# Fitting an antibody to a helical face of thiamine kinase

Exposed aromatic and aliphatic side chains lie among charged ones on this face of thiamine kinase from Enterobacteriaceae. The chemical problem for an antibody Fv was to cover the greasy surface while accommodating charges that are costly to remove from water.

Target sequence: MLGDGDIALELAAVWVEDERQRRQLANAYAARARIDARLLWRQIRLWQPWVIMLKAGWFEYRWRQTGEQQFIRLADETWRQLR

Starting antibody: VH: QVQLQESGPGLVKPSETLSLTCTVSGGSINNADDSWGWIRQPPGKGLEWIGSIYSNGAAVYNPSLKSRVTISVDTSKNQFSLKMNSMTAADTAVYYCARLGFVVVLGSRLTLSILVDYWGQGTLVTVSS VL: QSALTQPPSVSGAPGQRVAISCTGSSADIEGGDSVHWYQQLPRTAPKLLIYGNNKRPSGVPDRFSGSQSGTSASLVITGLQPEDEADYFCQSHPLKDNIHVFGTGTKVTVL

Computed backbone of the complex, before any changes:
Amino acid sequence: MLGDGDIALELAAVWVEDERQRRQLANAYAARARIDARLLWRQIRLWQPWVIMLKAGWFEYRWRQTGEQQFIRLADETWRQLR
Amino acid sequence: QVQLQESGPGLVKPSETLSLTCTVSGGSINNADDSWGWIRQPPGKGLEWIGSIYSNGAAVYNPSLKSRVTISVDTSKNQFSLKMNSMTAADTAVYYCARLGFVVVLGSRLTLSILVDYWGQGTLVTVSS
Amino acid sequence: QSALTQPPSVSGAPGQRVAISCTGSSADIEGGDSVHWYQQLPRTAPKLLIYGNNKRPSGVPDRFSGSQSGTSASLVITGLQPEDEADYFCQSHPLKDNIHVFGTGTKVTVL
Repeated sequence: MLGDGDIALELAAVWVEDERQRRQLANAYAARARIDARLLWRQIRLWQPWVIMLKAGWFEYRWRQTGEQQFIRLADETWRQLR
Repeated sequence: QVQLQESGPGLVKPSETLSLTCTVSGGSINNADDSWGWIRQPPGKGLEWIGSIYSNGAAVYNPSLKSRVTISVDTSKNQFSLKMNSMTAADTAVYYCARLGFVVVLGSRLTLSILVDYWGQGTLVTVSS
Repeated sequence: QSALTQPPSVSGAPGQRVAISCTGSSADIEGGDSVHWYQQLPRTAPKLLIYGNNKRPSGVPDRFSGSQSGTSASLVITGLQPEDEADYFCQSHPLKDNIHVFGTGTKVTVL
């Protein structure tokens, strides 16, 4: 990510209790900004595979730092979410 | 809405083993993204992370407690548990079960972090003869 | 296990500003993930207040803000309210040890 925030990425990254809350936040933003809520939500969903890849990379990084086999197993399971 | 509930005895004799169970409702423990942890708080004191476990059984422990702690998960019951051996008076504390999750942090650069996003209500465990 | 250092207590009158420091080693703060903050109201479990140094979850009032610089992080409450009286804890995740380290806790008293 370079520079300023892409609003779709910011909304994809924000912590939420569940995905319904993320959709509610996206709808509220779209209403205030007078933009297409369905298009915004689609853009948010396009970022989600990237978040999964970052998590898998994080587990791989921990494995490199510690040598602990549980982290490479967690990375593999996280990669499977992309399938 | 995920909810966590601790269960187990509130009194443990010195040198004996503490056994606690956390029951998860409103969501599935069988989720590759989250880990499930135990955190304790001695009365009037701060918080100490004990350890965490993923649904596949991968566990990470606080190095200062690792020799006497075992955390396990039972995905079929939507539960995870804590066993802590050789309890002493210093182990008297409120014990919380918790969910730990990933967040993406947007700042000067993109990073990941792990936080505690849900806490159980806590159960007081007293170690006394 | 090391803990992050926080002042034991801070106090302020309603409407005032209070700040809570959270200080650790370079390994604990600069070498770890972002700093997160938790609010523990009396006789309750902690709850997430600030994540990623300065991000507010939905429902957290904007009078709460956070920052991190060097080996220190800070939580600031502006416009202090009676309901803000609670214990506040910081937390980091040092990369080297792959552990979660909490601060010693700060009691905020509203006068």

Nothing was measured: the complexes were predicted, and effects on binding were computed from their interfaces. H: and L: mark the antibody's heavy and light chains, unprefixed residues belong to the target, and numbering runs sequentially along each chain. Each step modified the incumbent, the best design up to that point, and was compared with it.

## CDR-H2 beside E77

Step 1 made the substitution H:N56D, replacing an asparagine that lay against E77 and hydrogen-bonded to it. Computed binding went down sharply. No reliable pose emerged, but a carboxylate beside E77 would plausibly turn a hydrogen bond into repulsion.

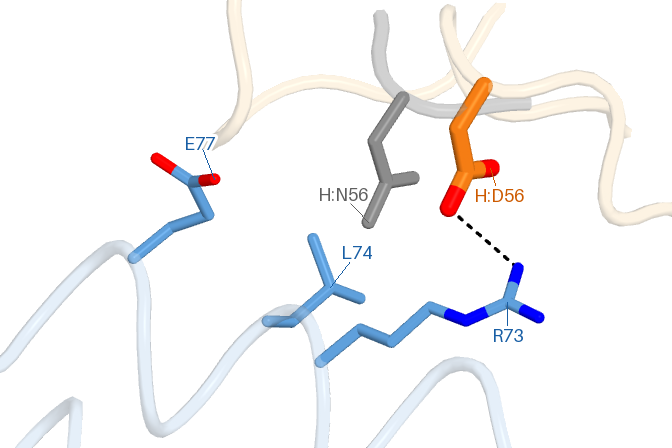
H:N56D near R73, L74 and E77, with the old side chain gray, the new one orange and target residues blue. Here and below, any dashes link polar atoms that lie close in one sampled model; the text follows the consensus of the predictions, so the two can differ.

In step 2, H:N56E put a longer acid in place of the same partner of E77. Computed binding fell, and the starting design remained the incumbent. The pose was again uncertain; glutamate probably met the same repulsion, perhaps softened by its flexibility.

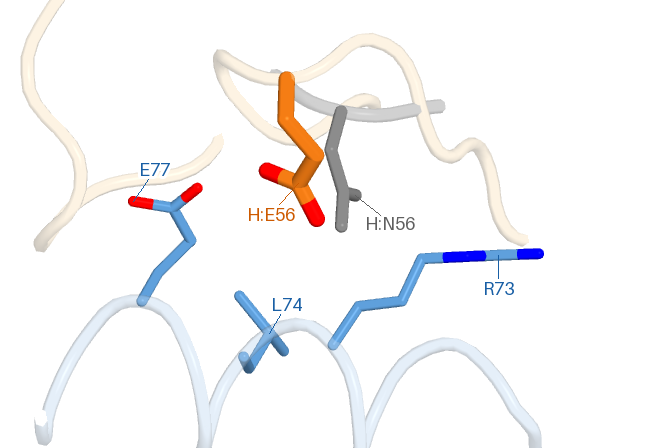
H:N56E with R73, L74 and E77.

## The CDR3 loops around W58

Step 3 introduced L:D97S at a CDR-L3 position with no consistent target contact. Computed binding went up, and the serine was carried forward. It only grazed R62, but backbone hydrogen bonds appeared from L:K96 to R62 and from H:F102 to K55. L:L95 traded packing against R62 for W58, and L:H93 lost its bond to R62. Removing the acid may have let the loop settle differently.

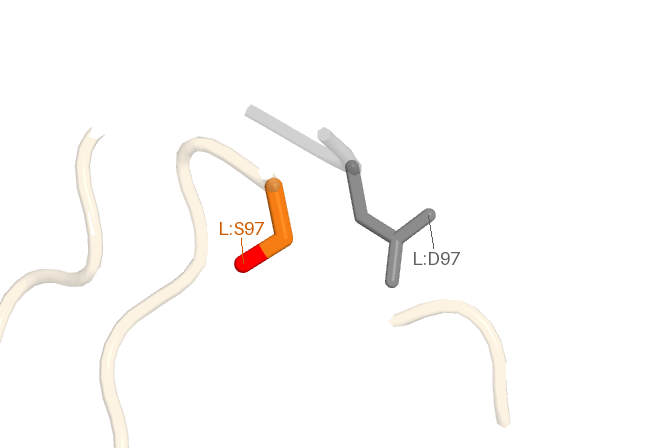
L:D97S, with no target residue near enough to draw.

Step 4, H:I114W, enlarged a CDR-H3 residue that rested on W58. Computed binding held level, so isoleucine stayed. The tryptophan met F59 instead, while CDR-L3 lost contacts with W58 and R62, possibly cancelling any benefit.

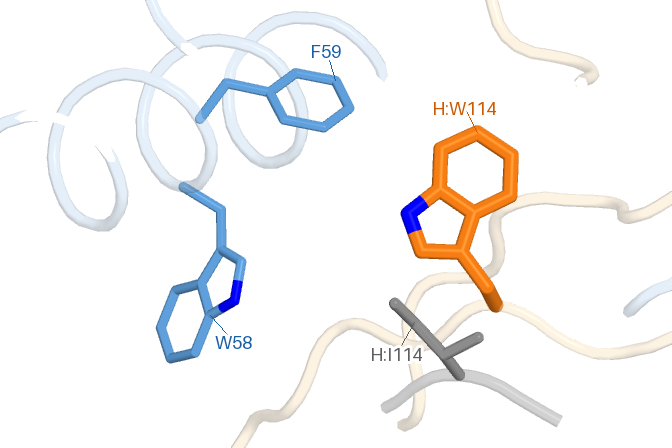
H:I114W beside W58 and F59.

The ring replaced in step 5, H:F102K, had lain against K55, W58 and F59, with a backbone hydrogen bond to K55. This substitution lowered computed binding. Lysine reached the same residues, but the bond vanished and L:L95 left W58. A flexible cation was probably a poor substitute for a ring between aromatics and another lysine.

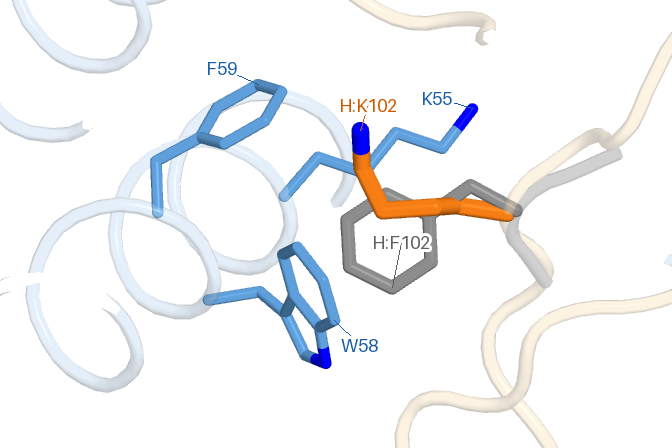
H:F102K among K55, W58 and F59.

Step 6 tried H:F102W, a larger ring at that same junction of K55, W58 and F59. Again computed binding went down. Tryptophan lay against F59, F71 and L74, while H:Y54, H:N56 and H:A58 lost their respective packing with F59, L74 and Q70. It seemed to intrude on surface that CDR-H2 already covered.

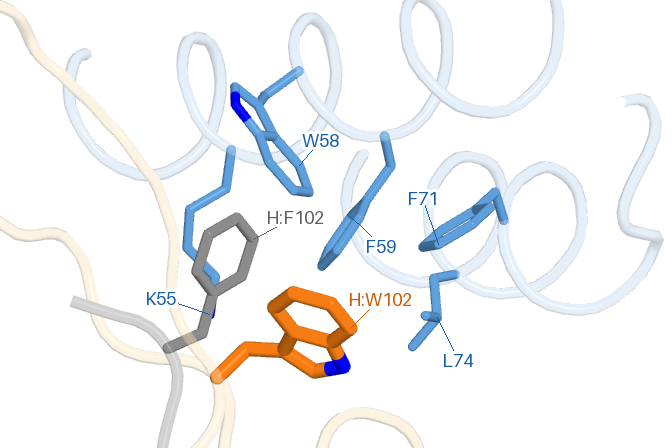
H:F102W with K55, W58, F59, F71 and L74.

Step 7 paired H:F102E, at the same junction, with H:Y118K, which replaced a tyrosine touching and hydrogen-bonding to E17. Computed binding dropped, and neither was kept. In a shifted pose, the glutamate only brushed K55 and F59, and the lysine found no lasting partner. Lost aromatic packing was a likely cause, though the two effects could not be separated.

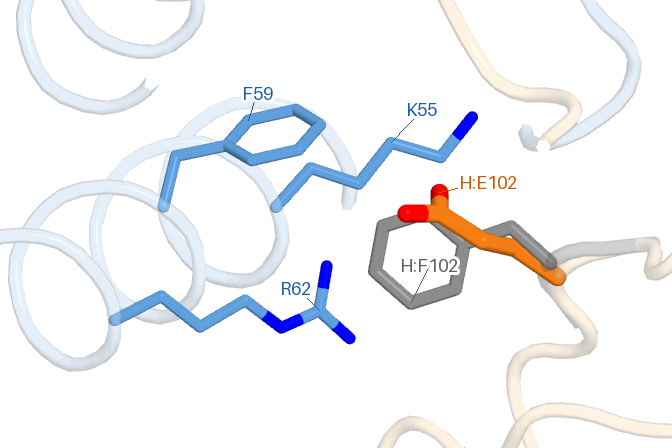
H:F102E near K55, F59 and R62, with the old binder overlaid on the new pose.

## CDR-H2 along Q70, F71 and L74

In the incumbent, H:N56 touched L74 and hydrogen-bonded to the backbone of Q70. Step 8, H:N56L, left computed binding essentially unchanged and was not retained. Leucine leaned on R73 and L74, H:A58 gained F71, and H:F102 lost its bond to K55. Nonpolar contact apparently made up for the missing hydrogen bonds.

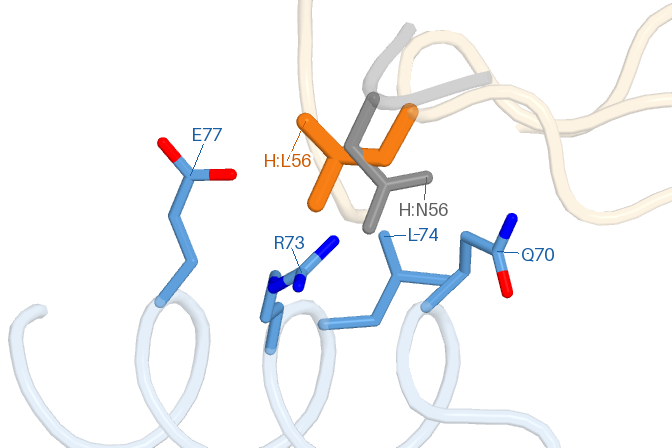
H:N56L with Q70, R73, L74 and E77.

Step 9, H:A58K, lengthened an alanine that sat against Q70 and bonded to it through the backbone. Computed binding fell steeply. With no trustworthy pose to inspect, one could only infer that this close approach left little room for a long, charged side chain.

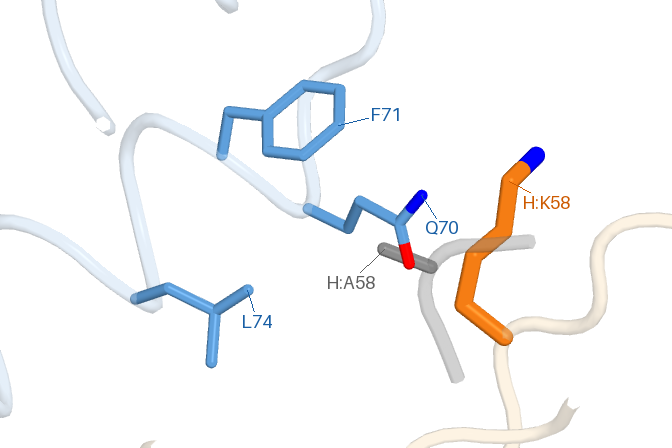
H:A58K near Q70, F71 and L74.

Step 10 repeated H:N56D, now with the asparagine contacting Q70 and L74. The result was another large fall in computed binding, with no dependable pose. Since leucine had been tolerated and both acids had not, negative charge near E77 was a likelier cause than loss of the amide.

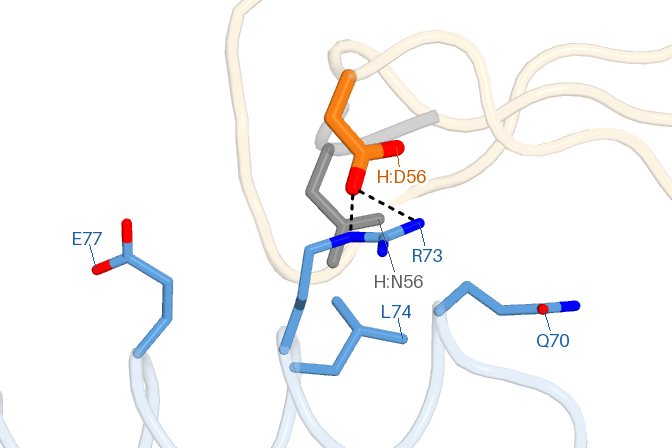
H:N56D with Q70, R73, L74 and E77.

Step 11 made H:Y54W, where tyrosine had covered F59 and L74. Computed binding hardly moved, and tyrosine stayed. The indole also reached W58 and F71, so there seemed to be room for it, but the contacts did not explain why wider coverage brought no gain.

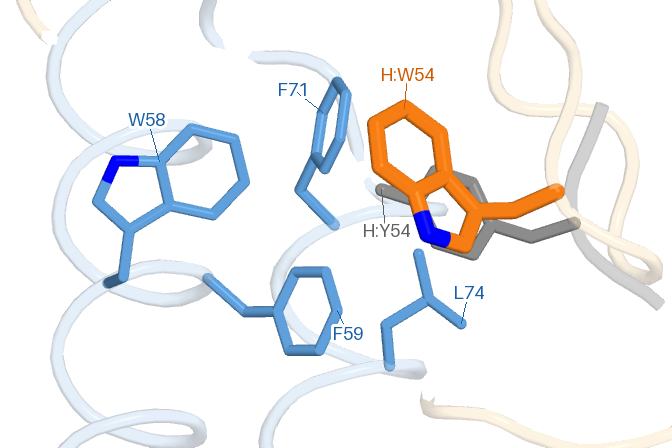
H:Y54W against W58, F59, F71 and L74.

## The outer reach of CDR-H3

In step 12, H:L112I moved the branch point of a side chain lying on L54 and W58. Computed binding stayed about the same, leaving the incumbent in place. Isoleucine merely skimmed W58, the H:D33 salt bridge to K55 disappeared, and H:F102 lost its bond to K55 and its contact with F59. Why these losses cost so little was unclear.

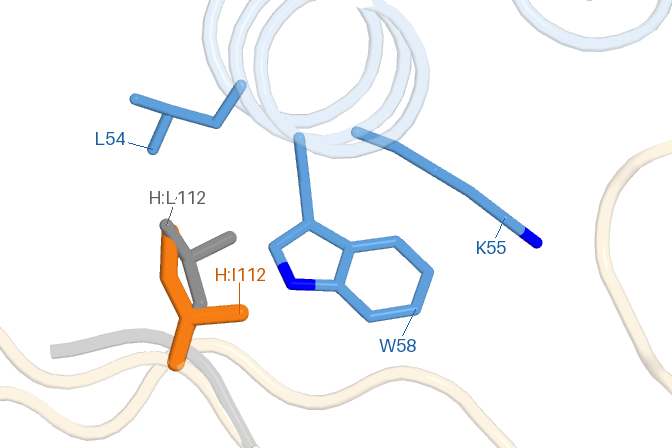
H:L112I beside L54, K55 and W58.

Step 13 combined H:L106R, replacing a leucine against L9, E10 and A13, with L:I29Y, at a CDR-L1 position lacking stable target contact. Computed binding rose, and both entered the incumbent. Arginine formed a salt bridge with D6 and lay against W47, while the tyrosine found no regular partner. The pose shifted: H:N31 and H:D33 took over W15 from H:V103, and H:V104 left A13. Arginine suits a site offering both an acid and an aromatic ring, but an indirect contribution from the tyrosine could not be excluded.

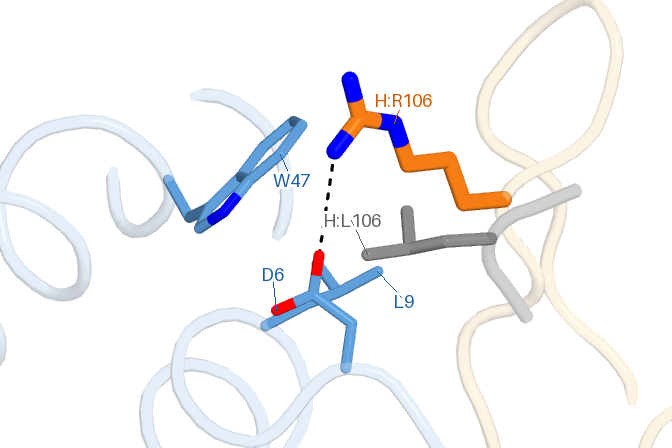
H:L106R with D6, L9 and W47, the old binder superimposed on the new pose.

## The loops around R62 and the aromatic patch

Step 14, L:S97T, added a methyl group to a serine that now had no persistent target contact. Computed binding was unmoved, and serine remained. Threonine likewise stayed clear of the target, suggesting that either small, neutral residue suited the loop.

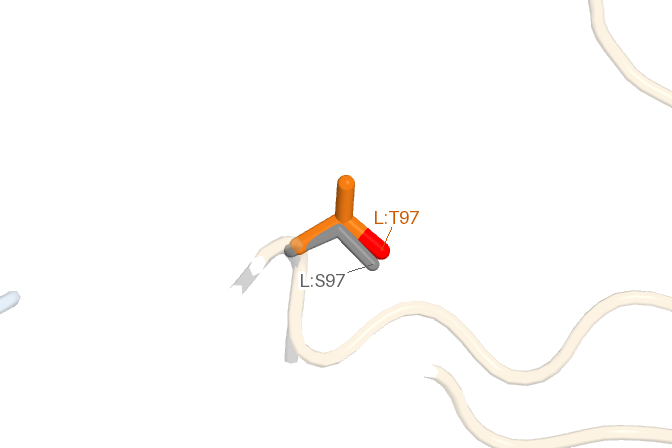
L:S97T, with no target residue within drawing range.

Step 15 joined H:Y54W, at a tyrosine touching F59, F71 and L74, with H:R106H, at the arginine engaging D6 and W47. Together they left computed binding about level, and neither was adopted. Tryptophan added W58, while histidine kept W47 without the salt bridge. That bridge may therefore have been dispensable, unless the larger ring compensated for its loss.

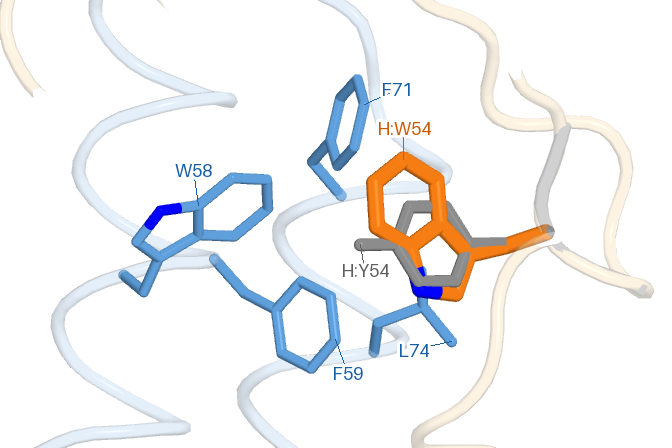
H:Y54W among W58, F59, F71 and L74.

Step 16 made H:V60S in CDR-H2, where valine had rested on F71. Computed binding went up, giving a new incumbent. Serine hydrogen-bonded to R62 and L:L95 gained a backbone bond to W58, although L:H93 left W58 and L:K96 lost a backbone bond to Q65. A small hydroxyl probably suited this charged edge better than a hydrocarbon did.

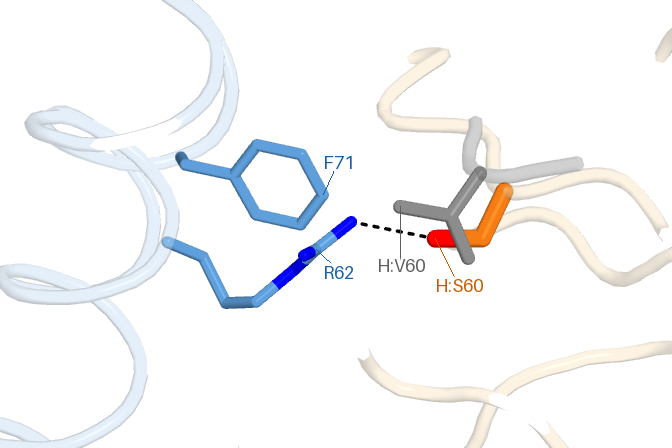
H:V60S with R62 and F71.

## The whole interface

The best design carried H:V60S, H:L106R, L:I29Y and L:D97S. Its computed binding was far above that of the start, and its interface was predicted with confidence.

Final antibody: VH: QVQLQESGPGLVKPSETLSLTCTVSGGSINNADDSWGWIRQPPGKGLEWIGSIYSNGAASYNPSLKSRVTISVDTSKNQFSLKMNSMTAADTAVYYCARLGFVVVRGSRLTLSILVDYWGQGTLVTVSS VL: QSALTQPPSVSGAPGQRVAISCTGSSADYEGGDSVHWYQQLPRTAPKLLIYGNNKRPSGVPDRFSGSQSGTSASLVITGLQPEDEADYFCQSHPLKSNIHVFGTGTKVTVL

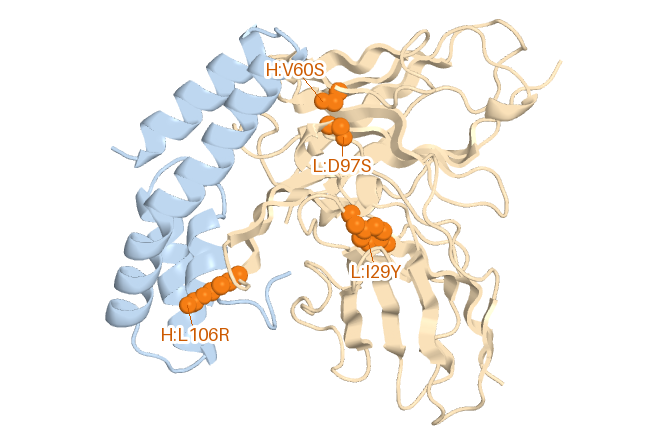
The final complex, with the target pale blue, the binder pale orange and side chains that differ from the start as orange spheres.

The predictions favored a hydrophobic center fitted to W58, F59 and their neighbors. Phenylalanine at H:102 outperformed every replacement tried, whereas H:54 accepted tyrosine or tryptophan. Nonpolar side chains at H:112 and H:114 covered W58 and tolerated some change of shape.

Around that center, the models favored polar partners: serine at H:60 for R62, a small neutral residue at L:97, and arginine or possibly histidine at H:106 against W47, both tested only alongside L:Y29. The final model also paired H:D33 with K55, L:Y51 with E10 and L:R56 with D4, though these positions were never varied. The changes to avoid, by these predictions, were an acid at H:56, where asparagine or leucine served, a long cation in place of the small H:A58, and charge or extra bulk at H:102.